# Tuning a nanobody against archaeal MsrA

The target is an archaeal peptide methionine sulfoxide reductase, MsrA: MERAVFGGGCFWCVEGAFKQLKGVHSALPGYAGGEDPSPTYESVCRGKTGHAEVVEVMFDAEEISYSTLLEVFFTVHDPTQLNRQGNDIGTQYRSAIYTTSPSQDETAREISKQMQAYWKQPIVTEIAPLSNYHEAEPYHHDYYARNPNQGYCMAVVGPKLRKVRQKHAHLYRQ

The starting binder is a 114-residue nanobody: QVQLQESGGGLVQAGGSLRLSCAASGSVFGINAMGWYRQAPGKQREFVAISLTRGTFLAGSVKGRFTISRDNAKNTVYLQMNSLEPEDTAVYYCNVLIGYRDYWGQGTQVTVSA

Structure prediction before any mutation:
């Protein structure tokens, strides 16, 4: 089992993108990349912890590659928006790849360079070793699956996940 | 603790207009979204409209007739309801998303007579 950690705005969106992929064991929302030792959603939202909203993806590298996870990551969000993601403004919503090995760091940088061809504006994704990861409150776990008709989910999460499933349909469990 | 106070409901004839408001107070830092749901007797609560930090989204049944706006300085969201139909009759609930947790108002009755 290998560990990947991604920030791409609201972690409900990112969790939903990875949760049902073949070869993914778990996708759990969290906070990472800042120095605060005891983040909560409230403290992260105030913008002073340094943490990004992230999703920890545990995956079987023999079933799905890290490169494939990166393709899904770059589909689910806009990687050119510095310290925001769409309507969510703040450093906690930044695009980030937190790597768990030198191999992941190399692959992340290579794939990000290739993805630049699809964007007129520069990709601003932070690529750094994973540091100071904290699991988010249980309330946030599997939120979209439990609340698909909630207004934010209908307005923001649903459209992003529909796009991801259309582009990568072959990667998803039934 | 978060308190939500709705106002602006009432009785109106079909074709008329109402403006609802909802003020959020208390621990209101980090509002992700503010919006409105409604529930008619014997029906499930349904989504009406949401105002995100930038941008809005309305249910198809009210698109073109309702608009949503907010005053961030007052933490207040507004629903302008035009061309009201009897089918719009419901209790309208303010919803505020703070820390991605839902907070609900007590509701305000809107009644549209034929």
């Amino acid at each position: 089992m290998e560990r990947a950690v991604f920030g791409g705005g609201c972690f409900w969106c990112v969790e939903g993108a990875f949760k049902q992929l073949k070869g993914v064991h778990s996708a759990l929302p969290g906070y990472a990349g800042g120095e605060d030792p005891s983040p909560t959603y409230e403290s992260v939202c105030r913008g002073k912890t340094g943490h990004a909203e992230v999703v920890e993806v545990m995956f079987d590298a023999e079933e799905i590659s890290y490169s494939t996870l990166l393709e899904v990551f770059f589909t689910v969000h806009d990687p050119t928006q510095l310290n925001r993601q769409g309507n969510d403004i703040g450093t906690q919503y930044r695009s980030a790849i937190y790597t768990t090995s030198p191999s992941q760091d190399e692959t992340a940088r290579e794939i990000s360079k290739q993805m630049q061809a699809y964007w007129k504006q520069p990709i601003v994704t932070e690529i750094a070793p994973l540091s100071n990861y904290h699991e988010a409150e249980p309330y946030h776990h599997d939120y979209y699956a439990r609340n698909p008709n909630q207004g934010y989910c209908m307005a923001v999460v649903g459209p992003k996940l529909r796009k991801v499933r259309q582009k990568h349909a072959h990667l998803y469990r039934q | 603790q978060v308190q939500l106070q709705e106002s602006g409901g009432g009785l109106v004839q079909a074709g008329g207009s109402l403006r609802l408001s909802c003020a959020a107070s208390g621990s209101v830092f980090g509002i992700n979204a503010m919006g409105w749901y409604r529930q008619a007797p014997g029906k499930q609560r349904e989504f009406v409209a949401i105002s995100l930090t930038r941008g809005t989204f309305l249910a198809g049944s009210v698109k073109g007739r309702f608009t949503i706006s907010r005053d961030n300085a007052k933490n207040t969201v507004y629903l302008q309801m035009n061309s009201l139909e009897p089918e719009d009759t419901a209790v309208y609930y303010c919803n505020v998303l703070i820390g991605y947790r839902d907070y609900w108002g007590q509701g305000t009755q809107v009644t549209v007579s034929a």

Numbering runs sequentially along each chain rather than following an antibody scheme, and every replacement is in the binder. All structures and binding effects here come from prediction, not measurement.

The site combines helices and loops. At the start, the binder's CDR1 meets target R46 and Y93, while CDR2 lies along target N87 and joins framework residues against the target's G151–V156 stretch. CDR3 reaches target aromatics including W12, Y41 and Y139. Each variant is compared with the parent sequence, meaning the best design so far.

## R54Q and R101S

If R54Q and R101S were adopted, would they be worth keeping?

Prediction: No, binding declines sharply.

In CDR2, R54 hydrogen-bonds through its backbone to target N87 but sits near the like-charged target R84. In CDR3, R101 rests against target Y139. Glutamine removes a charge and serine shortens the reach, but the variant has no reliable modelled placement, so the cause is unclear.

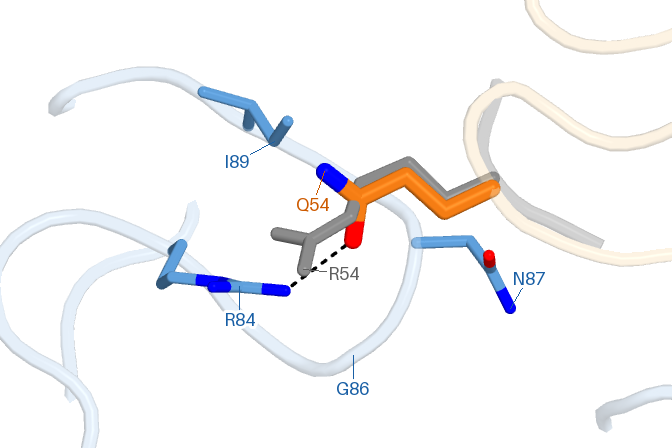
R54Q near target R84, G86, N87 and I89, with the old side chain gray, the new one orange and target residues blue. Dashes in these pictures mark polar contacts in a single prediction; only those that persist from model to model count as bonds in the text.

## G30M and L97F

Does binding get better or worse with G30M and L97F?

Prediction: Much worse, most likely.

G30 in CDR1 only grazes target C45, and L97 in CDR3 lies against target Y152. Both replacements add bulk, which might crowd the interface, but no dependable bound arrangement emerges to show this.

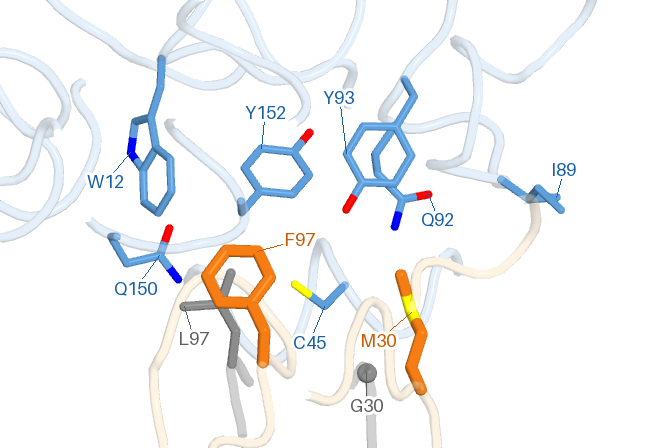
L97F and G30M with target W12, C45, I89, Q92, Y93, Q150 and Y152.

## L52N and D102E

Is the L52N, D102E variant an improvement or a regression?

Prediction: A large regression in binding.

L52 in CDR2 contacts target N87 and V156, while D102 in CDR3 hydrogen-bonds to target Y143 and Q150. Asparagine makes a greasy contact polar, and glutamate extends the acid's reach. Either could disturb the fit, though the variant's position on the target is too uncertain to tell.

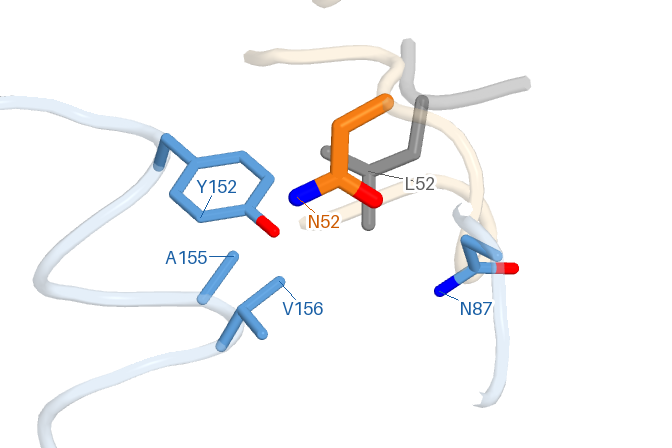
L52N laid onto the earlier design's pose, with target N87, Y152, A155 and V156.

## N32K and G55S

Would N32K and G55S be worth adopting?

Prediction: Yes, binding improves.

In CDR1, K32 keeps asparagine's hydrogen bond to target Y93, adds a salt bridge to target D88 and leans on target Y152. In CDR2, G55 only brushed target N87, whereas S55 hydrogen-bonds to it through backbone and side chain. Binder Y100 also shifts, leaving target Y152 and gaining F11 and E53.

Both replacements find polar partners on the same target loop, so either could account for the gain. Both enter the parent sequence.

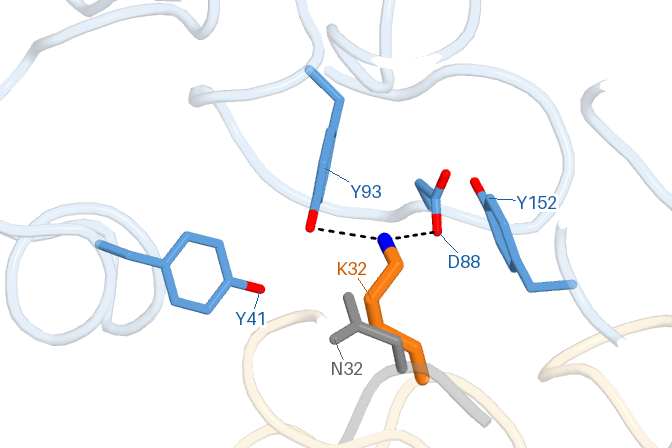
N32K with target Y41, D88, Y93 and Y152.

## T53I and Y100H

Does the T53I, Y100H variant bind the target more strongly or more weakly?

Prediction: More weakly, most likely.

T53 in CDR2 hydrogen-bonds to the backbone of target N87. Isoleucine still contacts that residue and bonds through its own backbone, but it has no hydroxyl, and binder S55 loses its backbone bond there. In CDR3, H100 keeps tyrosine's packing and its bond to target E53, while its backbone bond moves from target Y139 to Y41. The disturbed bonding around N87 is a plausible cause.

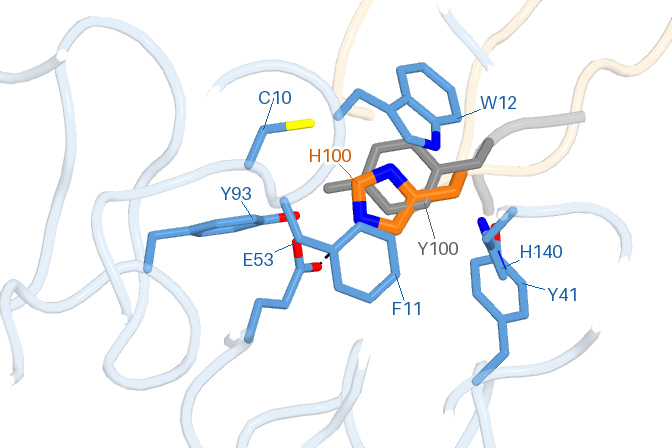
Y100H with target C10, F11, W12, Y41, E53, Y93 and H140.

## F29I and L52F

Do F29I and L52F improve on the parent sequence, or regress?

Prediction: Binding regresses.

In CDR1, I29 gives up phenylalanine's contact with target R46 and finds no stable substitute. F52 keeps leucine's contacts and adds target A155, but binder T53 and R54 lose their hydrogen bonds to target N87. The larger ring may displace CDR2, although the loss at 29 could matter too.

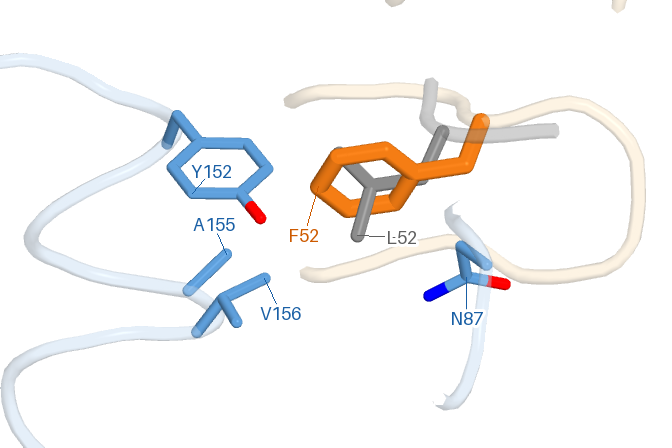
L52F with target N87, Y152, A155 and V156.

## F29W and R54I

If F29W and R54I were adopted, would they be worth keeping?

Prediction: Not especially; binding barely changes.

W29 spreads from target R46 onto E42 and C45. I54 removes the like charge near target R84, keeps the backbone bond to target N87 and packs against it. These apparent gains bring no net benefit, for reasons the contacts do not reveal. Arginine seems dispensable at 54, which casts some suspicion on R101S in the first variant.

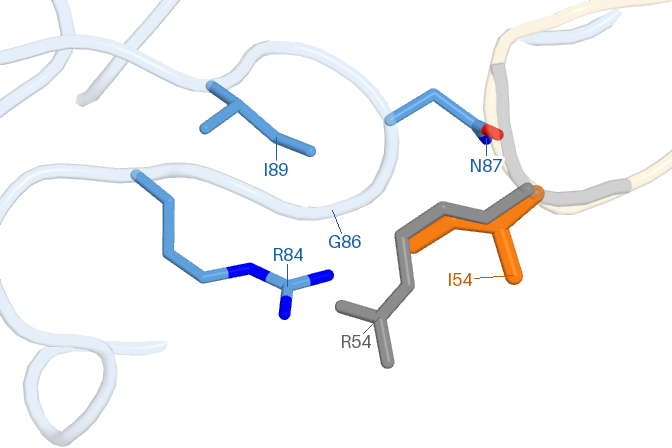
R54I with target R84, G86, N87 and I89.

## G30F and A33M

Does binding get worse or better with G30F and A33M?

Prediction: Better, most likely.

In CDR1, F30 puts a ring against target C45 and Y93, where glycine made only a glancing contact. M33 just reaches target Q150, G151 and Y152, while alanine had no consistent partner. Binder K32 and L97 gain target W12, and F29 moves from target R46 to E42. The benefit could come from the new ring or from this wider resettling. Both replacements are carried forward.

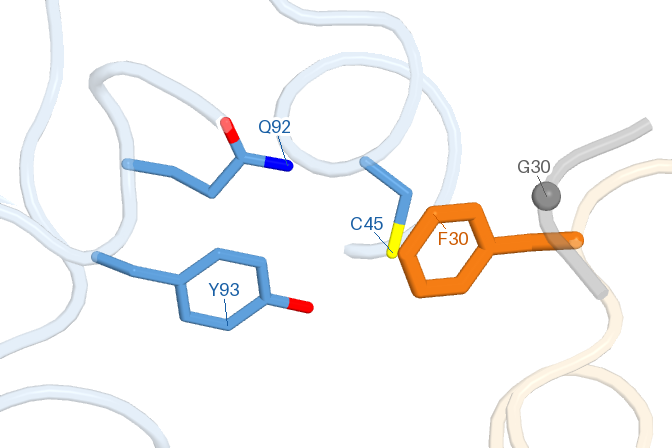
G30F with target C45, Q92 and Y93.

## F57W and Y100S

Is the F57W, Y100S variant a step forward or back?

Prediction: A step back in binding.

In CDR2, W57 adds target M154 to phenylalanine's contact with A155. S100 keeps tyrosine's current partners, target W12, Y41 and Y139, and the backbone bond to target Y143. The contacts alone do not explain the decline, though serine offers those aromatics much less surface than a ring does.

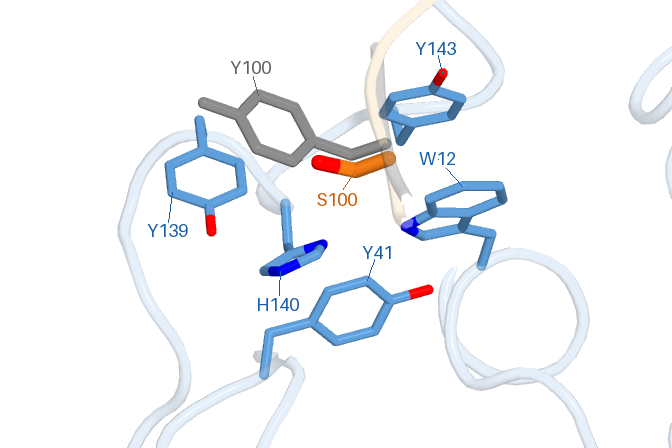
Y100S with target W12, Y41, Y139, H140 and Y143.

## F29M and S55A

Would F29M and S55A be worth keeping?

Prediction: No, binding falls steeply.

M29 touches target R46 instead of E42 and C45. A55 lacks serine's hydroxyl, and both the side-chain and backbone bonds to target N87 disappear. Binder Y100 also loses its hold on target Y139 and Y143. Losing the N87 bonds is a likely contributor, but the flexible methionine may share the blame.

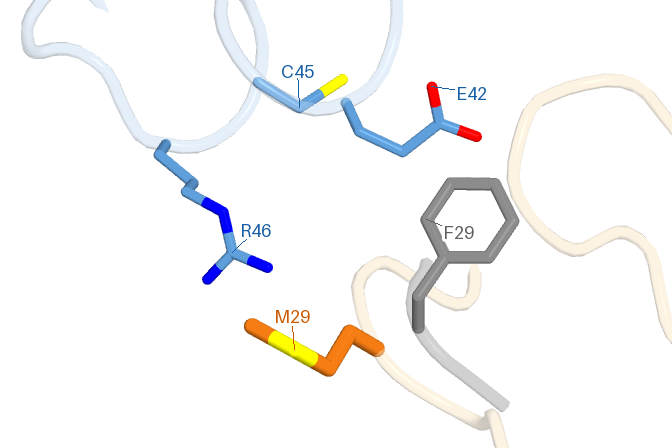
F29M with target E42, C45 and R46.

## G99L and Y100H

Can you tell whether binding is better or worse with G99L and Y100H?

Prediction: Better, most likely.

In CDR3, G99 only skims target W12 and Y41, whereas L99 settles against target Y41, E42 and C45. H100 preserves tyrosine's packing and backbone bond, and binder F29 regains target R46.

Leucine covering this helical surface is the likelier source of the gain, since histidine adds no partners and also appeared in a weaker variant alongside T53I. Both replacements join the parent sequence.

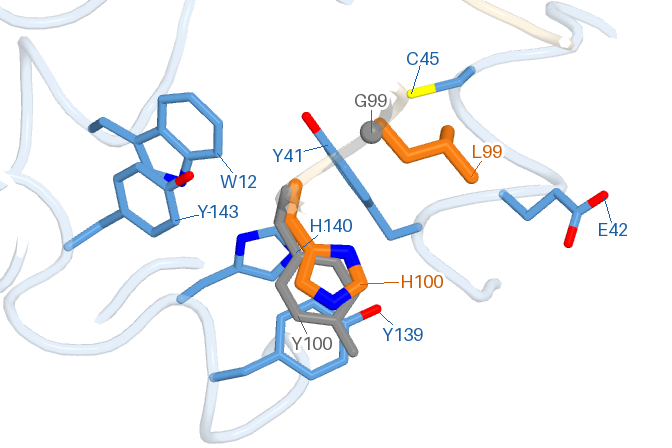
Y100H and G99L with target W12, Y41, E42, C45, Y139, H140 and Y143.

## F30G and M33G

In terms of binding, are F30G and M33G an improvement or a regression?

Prediction: Neither; the variant performs on par.

The glycines give up F30's packing on target C45 and Y93 and M33's light contacts. Binder F47 and F57 pick up target G151 and M154 respectively, while binder Y37 loses M154. Despite the earlier gain, neither large side chain appears essential here, perhaps because L99 now also covers target C45. The parent sequence keeps F30 and M33.

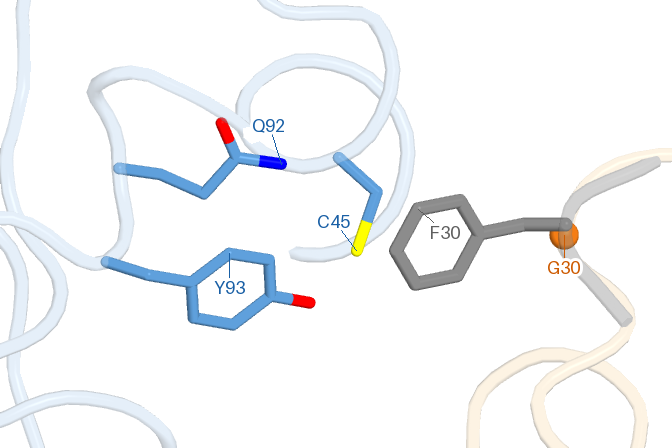
F30G with target C45, Q92 and Y93.

## T53W and L97I

If T53W and L97I were adopted, would binding benefit?

Prediction: No, it declines.

W53 trades threonine's hydrogen bond to the target N87 backbone for packing on target I89. I97 keeps target Q150 and Y152 but loses W12, perhaps because isoleucine branches closer to the backbone. Binder K32 also loses its salt bridge to target D88 and its bond to Y93. The new nonpolar contact seems a poor exchange for these losses.

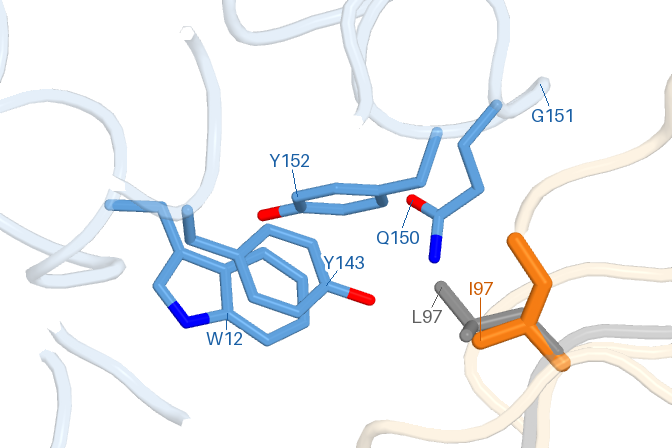
L97I with target W12, Y143, Q150, G151 and Y152.

## M33Y and L99F

Does binding get better or worse with M33Y and L99F?

Prediction: Much worse, most likely.

Y33 presses on target Q150, G151 and Y152, which methionine only brushed. F99 has the same partners as leucine, but binder F29 loses target E42 and C45, and framework Y37 loses target M154. The added rings may push neighbouring residues off the target.

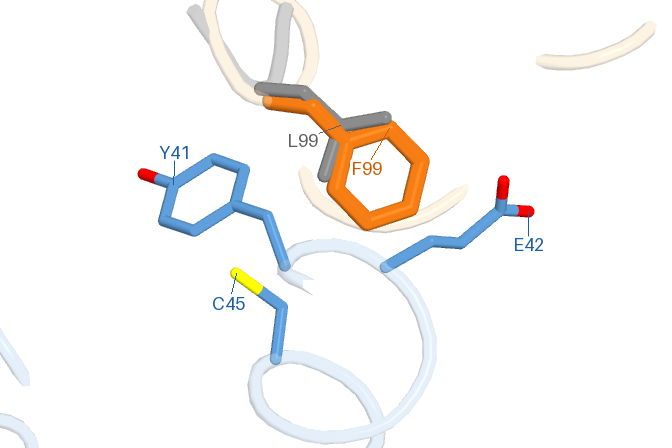
L99F with target Y41, E42 and C45.

## I50V and L99G

Are I50V and L99G an improvement or a regression from the parent sequence?

Prediction: A large regression in binding.

In CDR2, V50 retains isoleucine's contact with target G151. G99 gives up leucine's packing on target Y41, E42 and C45, and binder K32 loses its bonds to target D88 and Y93. This supports a role for leucine at 99, though the shorter valine may contribute.

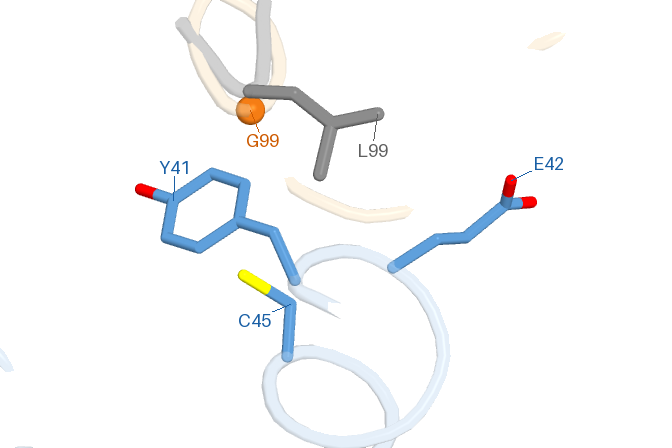
L99G with target Y41, E42 and C45.

## L52T and L97S

Would L52T and L97S be worth adopting?

Prediction: No, binding drops sharply.

T52 exchanges packing on target N87 for a hydrogen bond to its backbone. S97 bonds to target Q150 but leaves target W12 and Y152. Binder F29 and F30 lose contacts too. Small polar groups apparently cannot make up for the leucines' nonpolar surface.

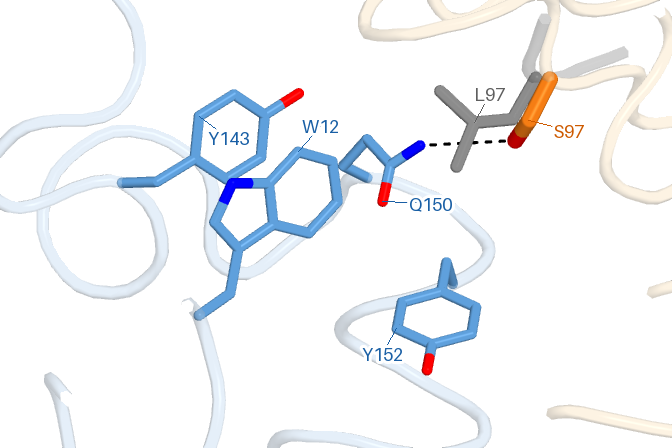
L97S with target W12, Y143, Q150 and Y152.

## The resulting design

The best design overall carries G30F, N32K, A33M, G55S, G99L and Y100H. Its modelled interface is confident, and it is predicted to bind far better than the start.

Its sequence is: QVQLQESGGGLVQAGGSLRLSCAASGSVFFIKMMGWYRQAPGKQREFVAISLTRSTFLAGSVKGRFTISRDNAKNTVYLQMNSLEPEDTAVYYCNVLILHRDYWGQGTQVTVSA

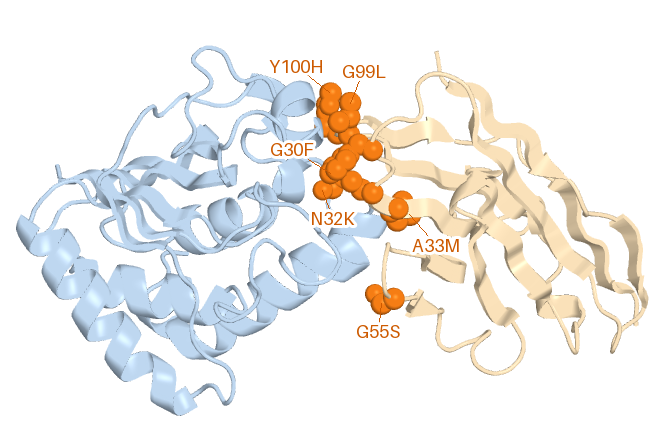
The whole final complex, with the target pale blue, the binder pale orange and side chains that differ from the start as orange spheres.

## What this target wants

Because the replacements come in pairs, preferences at single positions are inferences.

Along the target's N87–D88 loop, the predictions favor polar partners: lysine at binder 32 for D88, and small hydroxyl side chains at 53 and 55 for N87. They favor leucine at binder 52 beside N87, at 97 against target W12 and Y152, and at 99 against target Y41, E42 and C45.

Rings suit binder 29 (phenylalanine, possibly tryptophan) and 100 (tyrosine or histidine). Positions 30 and 54 look more tolerant, and 33 can be small. Binder Y37, F47, I50 and F57 cover the target's G151–A155 stretch, and D102 bonds to target Q150.

The predictions argue against stripping the hydroxyls from 53 or 55, making 52 or 97 polar, shrinking 99 to glycine, or putting aromatic rings at 33, 52, 97 or 99. Above all, they disfavor new contacts that come at the cost of a neighbour's hydrogen bonds or packing.